The target is a DUF5329 domain-containing protein from Holophagaceae.

Target sequence: MIPVPLLLLVAPAPMPEAQKIEALIQAVADLQGAVFFRNGSQHAPKEAAEHLRLKWKNAGRKVKTAPEFIQYCASGSSLSGKPYEIRFRDGRTVLARDWLWTELKRMEAKP

Starting minibinder sequence: MTVAEQMARARKLSGKELVAEAERQAGKAKDSDTRLEFRGAIKNHGGSKKKLLTFLNQYYTRVAKQQ

Backbone model:
Amino acid sequence: MIPVPLLLLVAPAPMPEAQKIEALIQAVADLQGAVFFRNGSQHAPKEAAEHLRLKWKNAGRKVKTAPEFIQYCASGSSLSGKPYEIRFRDGRTVLARDWLWTELKRMEAKP
Amino acid sequence: MTVAEQMARARKLSGKELVAEAERQAGKAKDSDTRLEFRGAIKNHGGSKKKLLTFLNQYYTRVAKQQ
Repeated sequence: MIPVPLLLLVAPAPMPEAQKIEALIQAVADLQGAVFFRNGSQHAPKEAAEHLRLKWKNAGRKVKTAPEFIQYCASGSSLSGKPYEIRFRDGRTVLARDWLWTELKRMEAKP
Repeated sequence: MTVAEQMARARKLSGKELVAEAERQAGKAKDSDTRLEFRGAIKNHGGSKKKLLTFLNQYYTRVAKQQ
């Protein structure tokens, strides 16, 4: 009789929301060849990530979850009212909030 | 003062005066996020009077709509 293996299915612990936010900012920083558009100027990925980190810091207690971070910090400019955009190396341009939602869903689907 | 009057005043400023006025307005912004965005815009576009006037117009317009 072959014994049942002791390896139990490891239930994934939910990432703390702050770790999700850190991962989203890092995903922005790590983009290759992308350009961020904010307030009429182009920004490198690491510069965009630094900006998002500052917005997160400024949001304080208002932002507790990754969805709130995307909505309040990473969607658009409170000065111009215009959404943030990412242009990829192949010329495709998307809203930053949409790209980050996709990244969040991918992150949360992983064990 | 109306947005048109505010912009008429701003258009008369020199480049240096306009940067100083934009910085003053950013300091008056009530929420820290608007202040961050405005200061970043000044840093990145402070050499362009046209762009600074655009940002001031946007700010004045948003403030006026809150009334």

None of these binders was made or assayed; all structures and binding effects are predictions.

## Mutant 1

Per the model, Lys51Ser with Phe55Trp greatly impaired recognition relative to the starting binder, the initial reference. In binder helix 4, Lys51 had grazed target Gly40, and Phe55 had rested against target Asn39 and Leu79. The mutant could not be placed reliably. Tryptophan may have been too bulky, but neither mutation was tried alone.

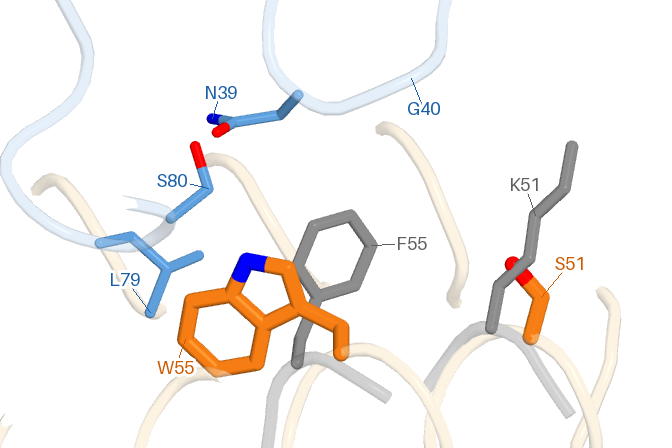
Lys51Ser and Phe55Trp overlaid on the reference pose near target Asn39, Gly40 and Leu79, with old side chains gray, new ones orange and target residues blue. Each close-up shows one of several predicted models, with close polar atoms joined by dashes; the description keeps to bonds found in a majority of the models.

## Mutant 2

Asp33Leu appeared strongly unfavorable to predicted binding. Asp33, in binder helix 3, had formed a salt bridge with target Lys55 and a hydrogen bond to target Ser78. A leucine side chain can make neither, which probably explained why no dependable complex emerged.

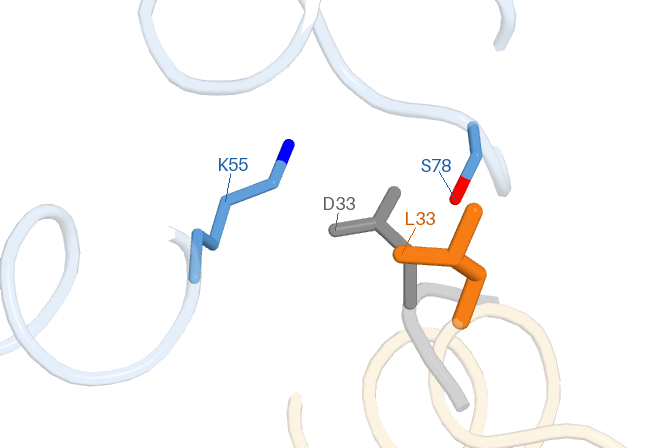
Asp33Leu overlaid on the reference pose beside target Lys55 and Ser78.

## Mutant 3

For His45Tyr with Gln58Arg, the computed change in binding was a large decrease. Binder His45 had touched target Ser41 and hydrogen-bonded to the backbone of target Asn39, while binder Gln58 had leaned on target Ser80. Either larger replacement might have crowded these residues, but the mutant's position was uncertain.

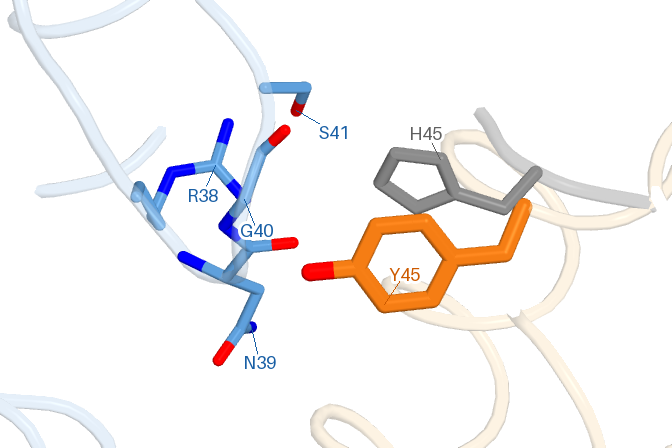
His45Tyr overlaid on the reference pose near target Arg38 through Ser41.

## Mutant 4

Phe55Ile with Tyr60Leu was a predicted improvement and became the reference. Binder Ile55 only brushed target Leu79, where phenylalanine had lain against both Leu79 and Asn39. Binder position 60 made no steady target contact before or after. Elsewhere, target Asn58 gained a backbone hydrogen bond with binder Ser32 and contact with binder Leu36, which left target His51. The helices may have settled differently, though neither mutation could be credited alone.

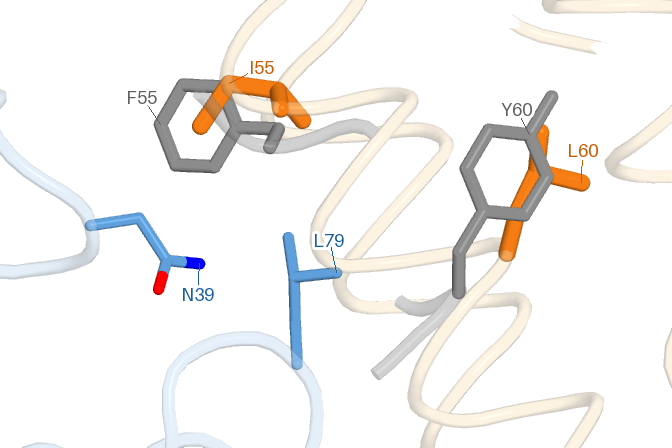
Phe55Ile and Tyr60Leu, shown with target Asn39 and Leu79.

## Mutant 5

According to the model, Ala41Leu severely weakened recognition. Ala41, in binder helix 3, had sat just within reach of target Leu79. With leucine, no reliable binding mode was found, suggesting too little room for a branched side chain.

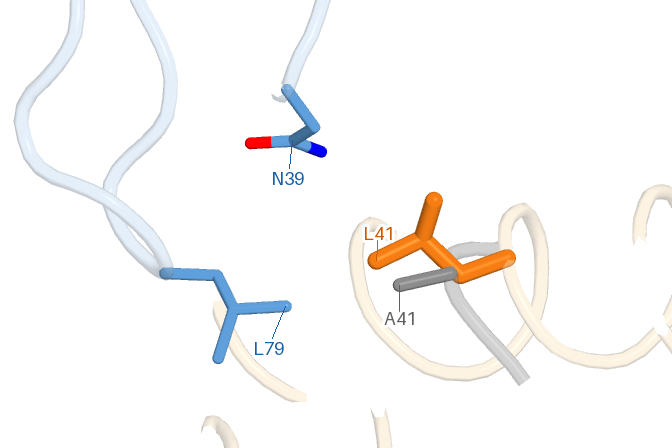
Ala41Leu beside target Asn39 and Leu79.

## Mutant 6

Placed in the reference, Glu37Asp seemed highly unfavorable to modelled binding. Binder Glu37 had hydrogen-bonded to target Asn39, His51 and Tyr84, formed a salt bridge with target Lys55 and touched target Ser77. The mutant had no well-defined pose. Aspartate keeps the charge but is one methylene shorter, so reach probably mattered in this polar network.

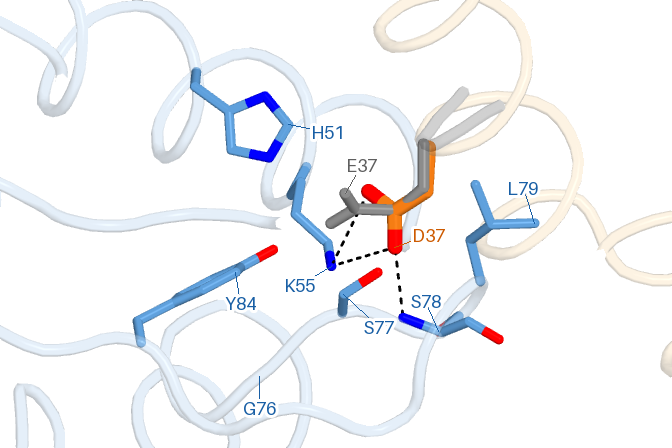
Glu37Asp among target His51, Lys55, Ser77 and Tyr84.

## Mutant 7

Asp33Lys with Asn44Lys produced a steep decrease in predicted binding and left the complex unresolved. Binder Asp33 had paired with target Lys55, and binder Asn44 had rested on target Ser41. Repulsion between the new Lys33 and target Lys55 was a plausible cause, although the second mutation could have contributed.

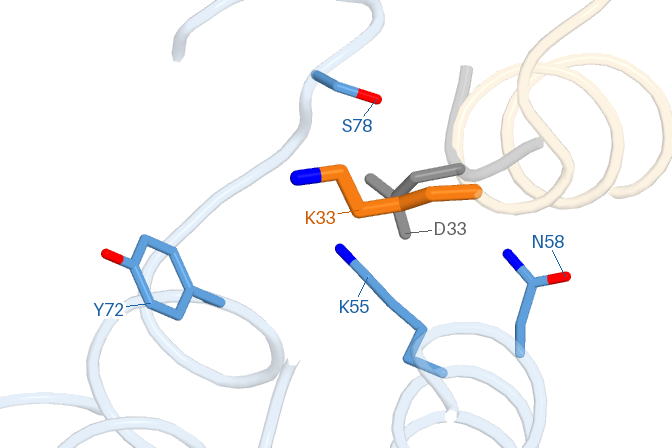
Asp33Lys overlaid on the reference pose near target Lys55, Asn58 and Ser78.

## Mutant 8

Asp33Gln with Glu37Leu was computed to be a major regression from the reference. The binder lost both carboxylates that had engaged target Lys55, and its placement became doubtful. Leucine presumably also left the target's polar groups without a hydrogen-bonding partner.

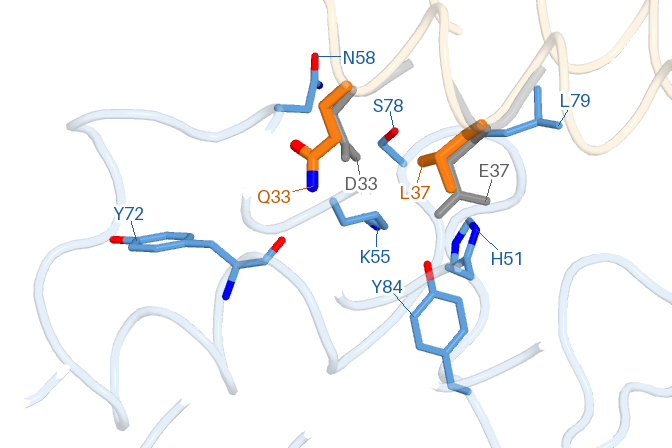
Asp33Gln and Glu37Leu overlaid on the reference pose near target His51, Lys55, Ser78 and Tyr84.

## Mutant 9

In the model, Leu36Arg badly impaired recognition. Binder Leu36 had nestled against Leu54, Lys55 and Asn58 on a target helix. Arginine gave no trustworthy arrangement, perhaps because it replaced compact nonpolar packing with a positive charge near target Lys55.

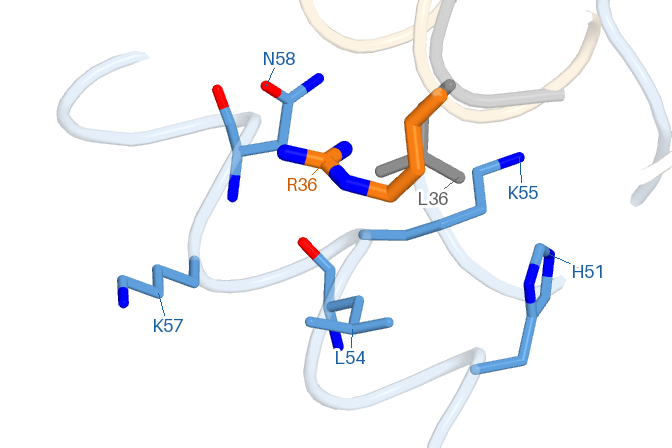
Leu36Arg overlaid on the reference pose near target Leu54, Lys55 and Asn58.

## Mutant 10

Asp33Tyr appeared very unfavorable to computed binding, and no clear pose remained. Tyrosine can hydrogen-bond, but its large neutral ring was probably a poor substitute for the small carboxylate that had linked target Lys55 and Ser78.

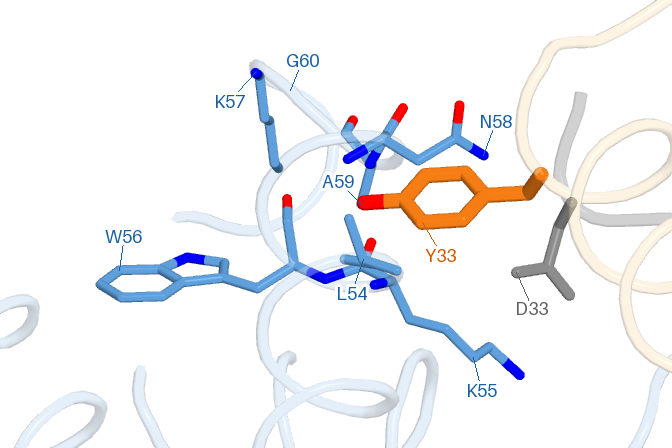
Asp33Tyr overlaid on the reference pose along target Leu54 through Gly60.

## Mutant 11

The predicted effect of Asp33Asn with Glu37Gly was a large loss of binding, with no reliable complex. Asparagine kept aspartate's shape without its charge, while glycine removed a side chain entirely and tends to loosen helices. Losing the salt bridges to target Lys55 was a likely cause, but the two effects could not be separated.

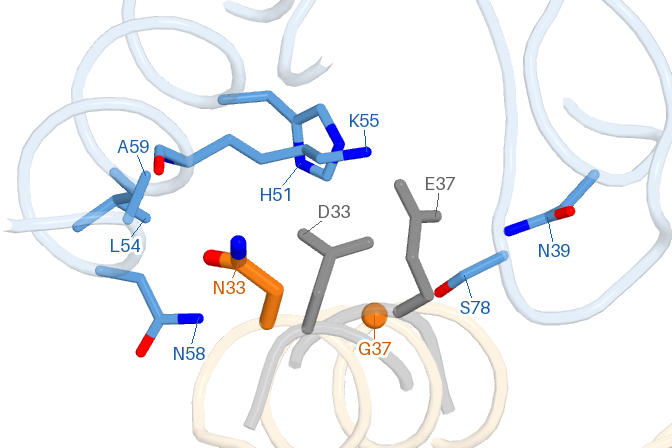
Asp33Asn and Glu37Gly overlaid on the reference pose near target Asn39, His51, Lys55 and Ser78.

## Mutant 12

Ala41Met was a predicted regression, though a milder one than Ala41Leu. Whereas alanine had skimmed target Leu79, methionine pressed against it and target Asn39. Binder Glu37 also gained contact with target Leu79, but binder His45 lost a hydrogen bond to target Ser41. Flexible methionine may have fitted more easily than leucine while still disturbing its neighbors.

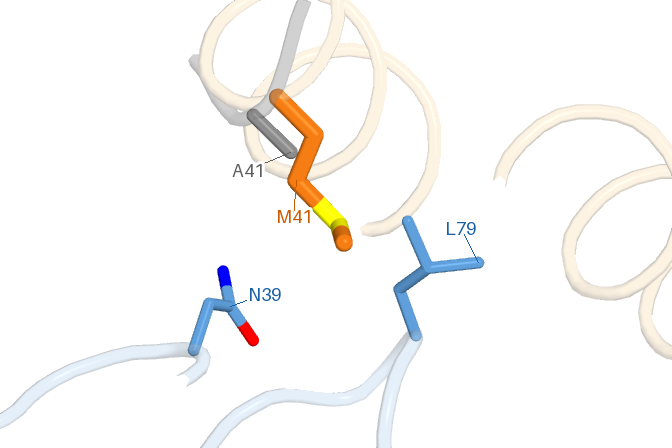
Ala41Met beside target Asn39 and Leu79.

## Mutant 13

Per the model, Asp31Gly with Phe38Val sharply reduced recognition. Asp31, in a binder loop, had only grazed target Ser78, while binder Phe38 had lain against target Leu79. The mutant could not be positioned with confidence. Valine may have been too short to cover that leucine, or glycine may have loosened the loop.

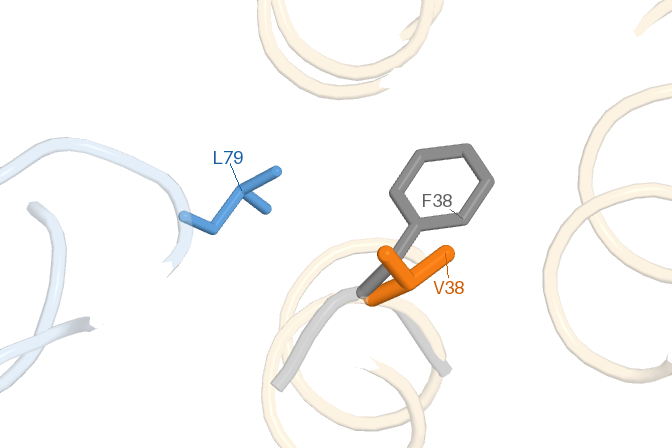
Phe38Val beside target Leu79.

## Mutant 14

Asn44Asp seemed strongly favorable to predicted binding and was carried into the reference. Binder Asp44 kept asparagine's contact with target Ser41 and added a hydrogen bond to His43 in the same target strand, although binder Ser32 lost its backbone hydrogen bond to target Asn58. The carboxylate was probably a better acceptor for histidine than the similarly sized amide.

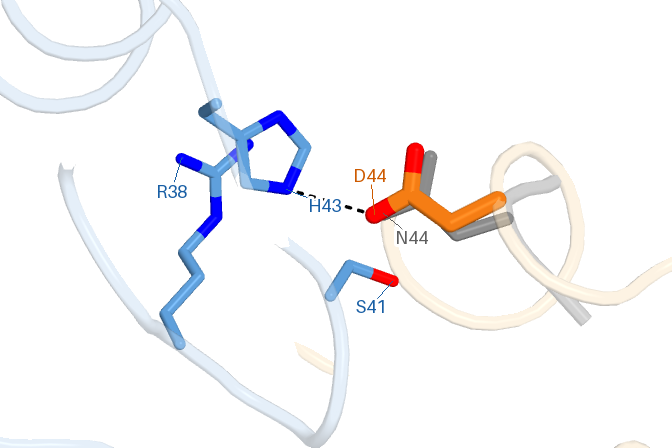
Asn44Asp near target Arg38, Ser41 and His43.

## Mutant 15

For Asp44Leu, the modelled change in binding was a large decrease. Leucine lost the hydrogen bond to target His43 and only brushed that residue and target Ser41. Binder His45 also lost its bond to the backbone of target Asn39. Gains elsewhere, including a salt bridge from binder Glu37 to target Arg38, apparently could not compensate, suggesting that this strand preferred a polar partner.

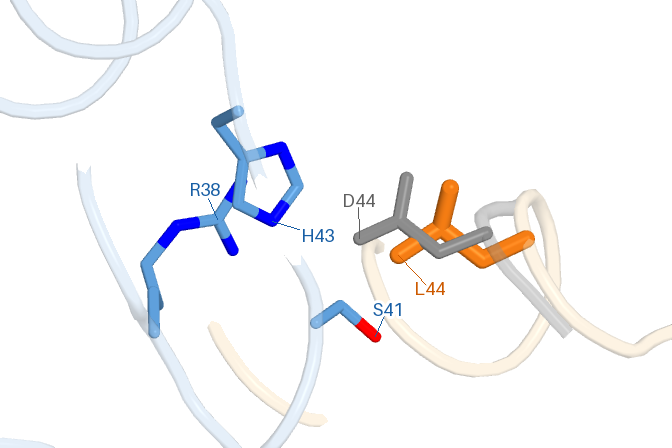
Asp44Leu near target Arg38, Ser41 and His43.

## Mutant 16

Ser32Tyr with Glu37Tyr fell far below the reference in predicted binding. Binder Ser32 had hydrogen-bonded to target Asn58, and binder Glu37 had held the polar network around target Lys55. No dependable pose emerged. Loss of the glutamate could have accounted for this, although crowding by either ring remained possible.

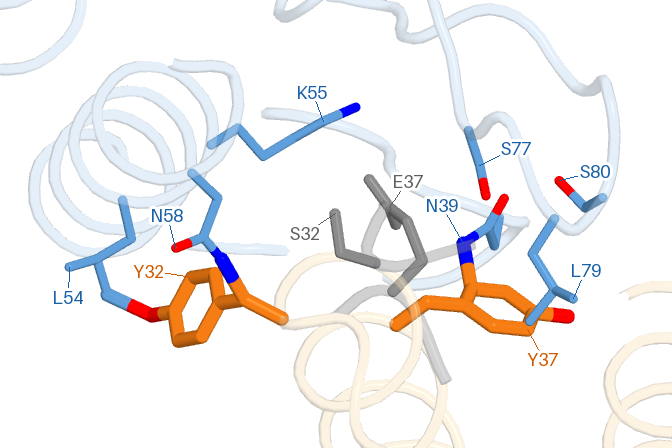
Ser32Tyr and Glu37Tyr near target Asn39, Lys55, Asn58 and Ser77.

## Mutant 17

According to the model, Thr34Leu greatly enhanced recognition, and it was retained. Binder position 34 gave up its side-chain hydrogen bond to target Ser78, kept the backbone one and gained packing against target Leu79. That leucine also gained contact with binder Ile55 and Gln58, and its backbone accepted a hydrogen bond from binder Arg62. Enclosing this nonpolar residue probably outweighed the lost bond.

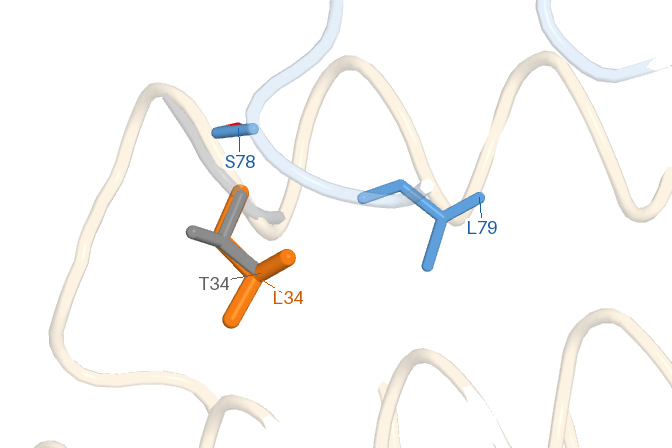
Thr34Leu beside target Ser78 and Leu79.

## What the predictions favor

Mutant 17 was the best design, far ahead of the start in predicted binding and with a confidently modelled interface. It carried Thr34Leu, Asn44Asp, Phe55Ile and Tyr60Leu.

Final sequence: MTVAEQMARARKLSGKELVAEAERQAGKAKDSDLRLEFRGAIKDHGGSKKKLLTILNQYLTRVAKQQ

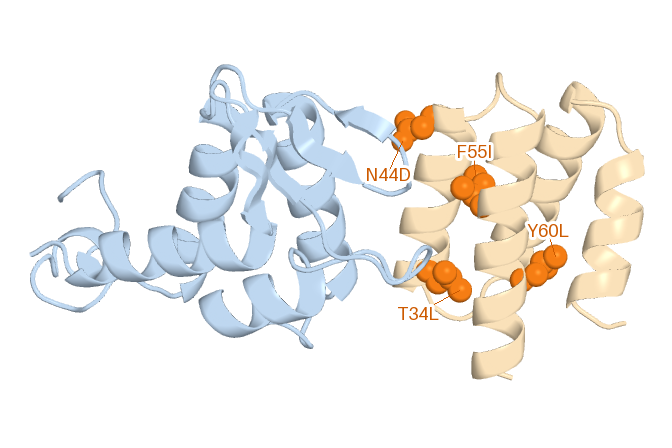
The final complex, with the target pale blue, the binder pale orange and side chains that differ from the start as orange spheres.

The predictions favor acidic side chains along binder helix 3: Asp33 for target Lys55 and Ser78, the longer Glu37 for target Asn39, His51, Lys55 and Tyr84, and Asp44 for target His43. They also favor nonpolar packing, with binder Leu36 against the target helix and binder Leu34, Phe38 and Ile55 around target Leu79. Binder His45 and Arg62 add hydrogen bonds to the target backbone, though neither was varied alone.

In the binder, the predictions argue against replacing Asp33, shortening Glu37, enlarging Ala41, or placing arginine at position 36 or leucine at position 44.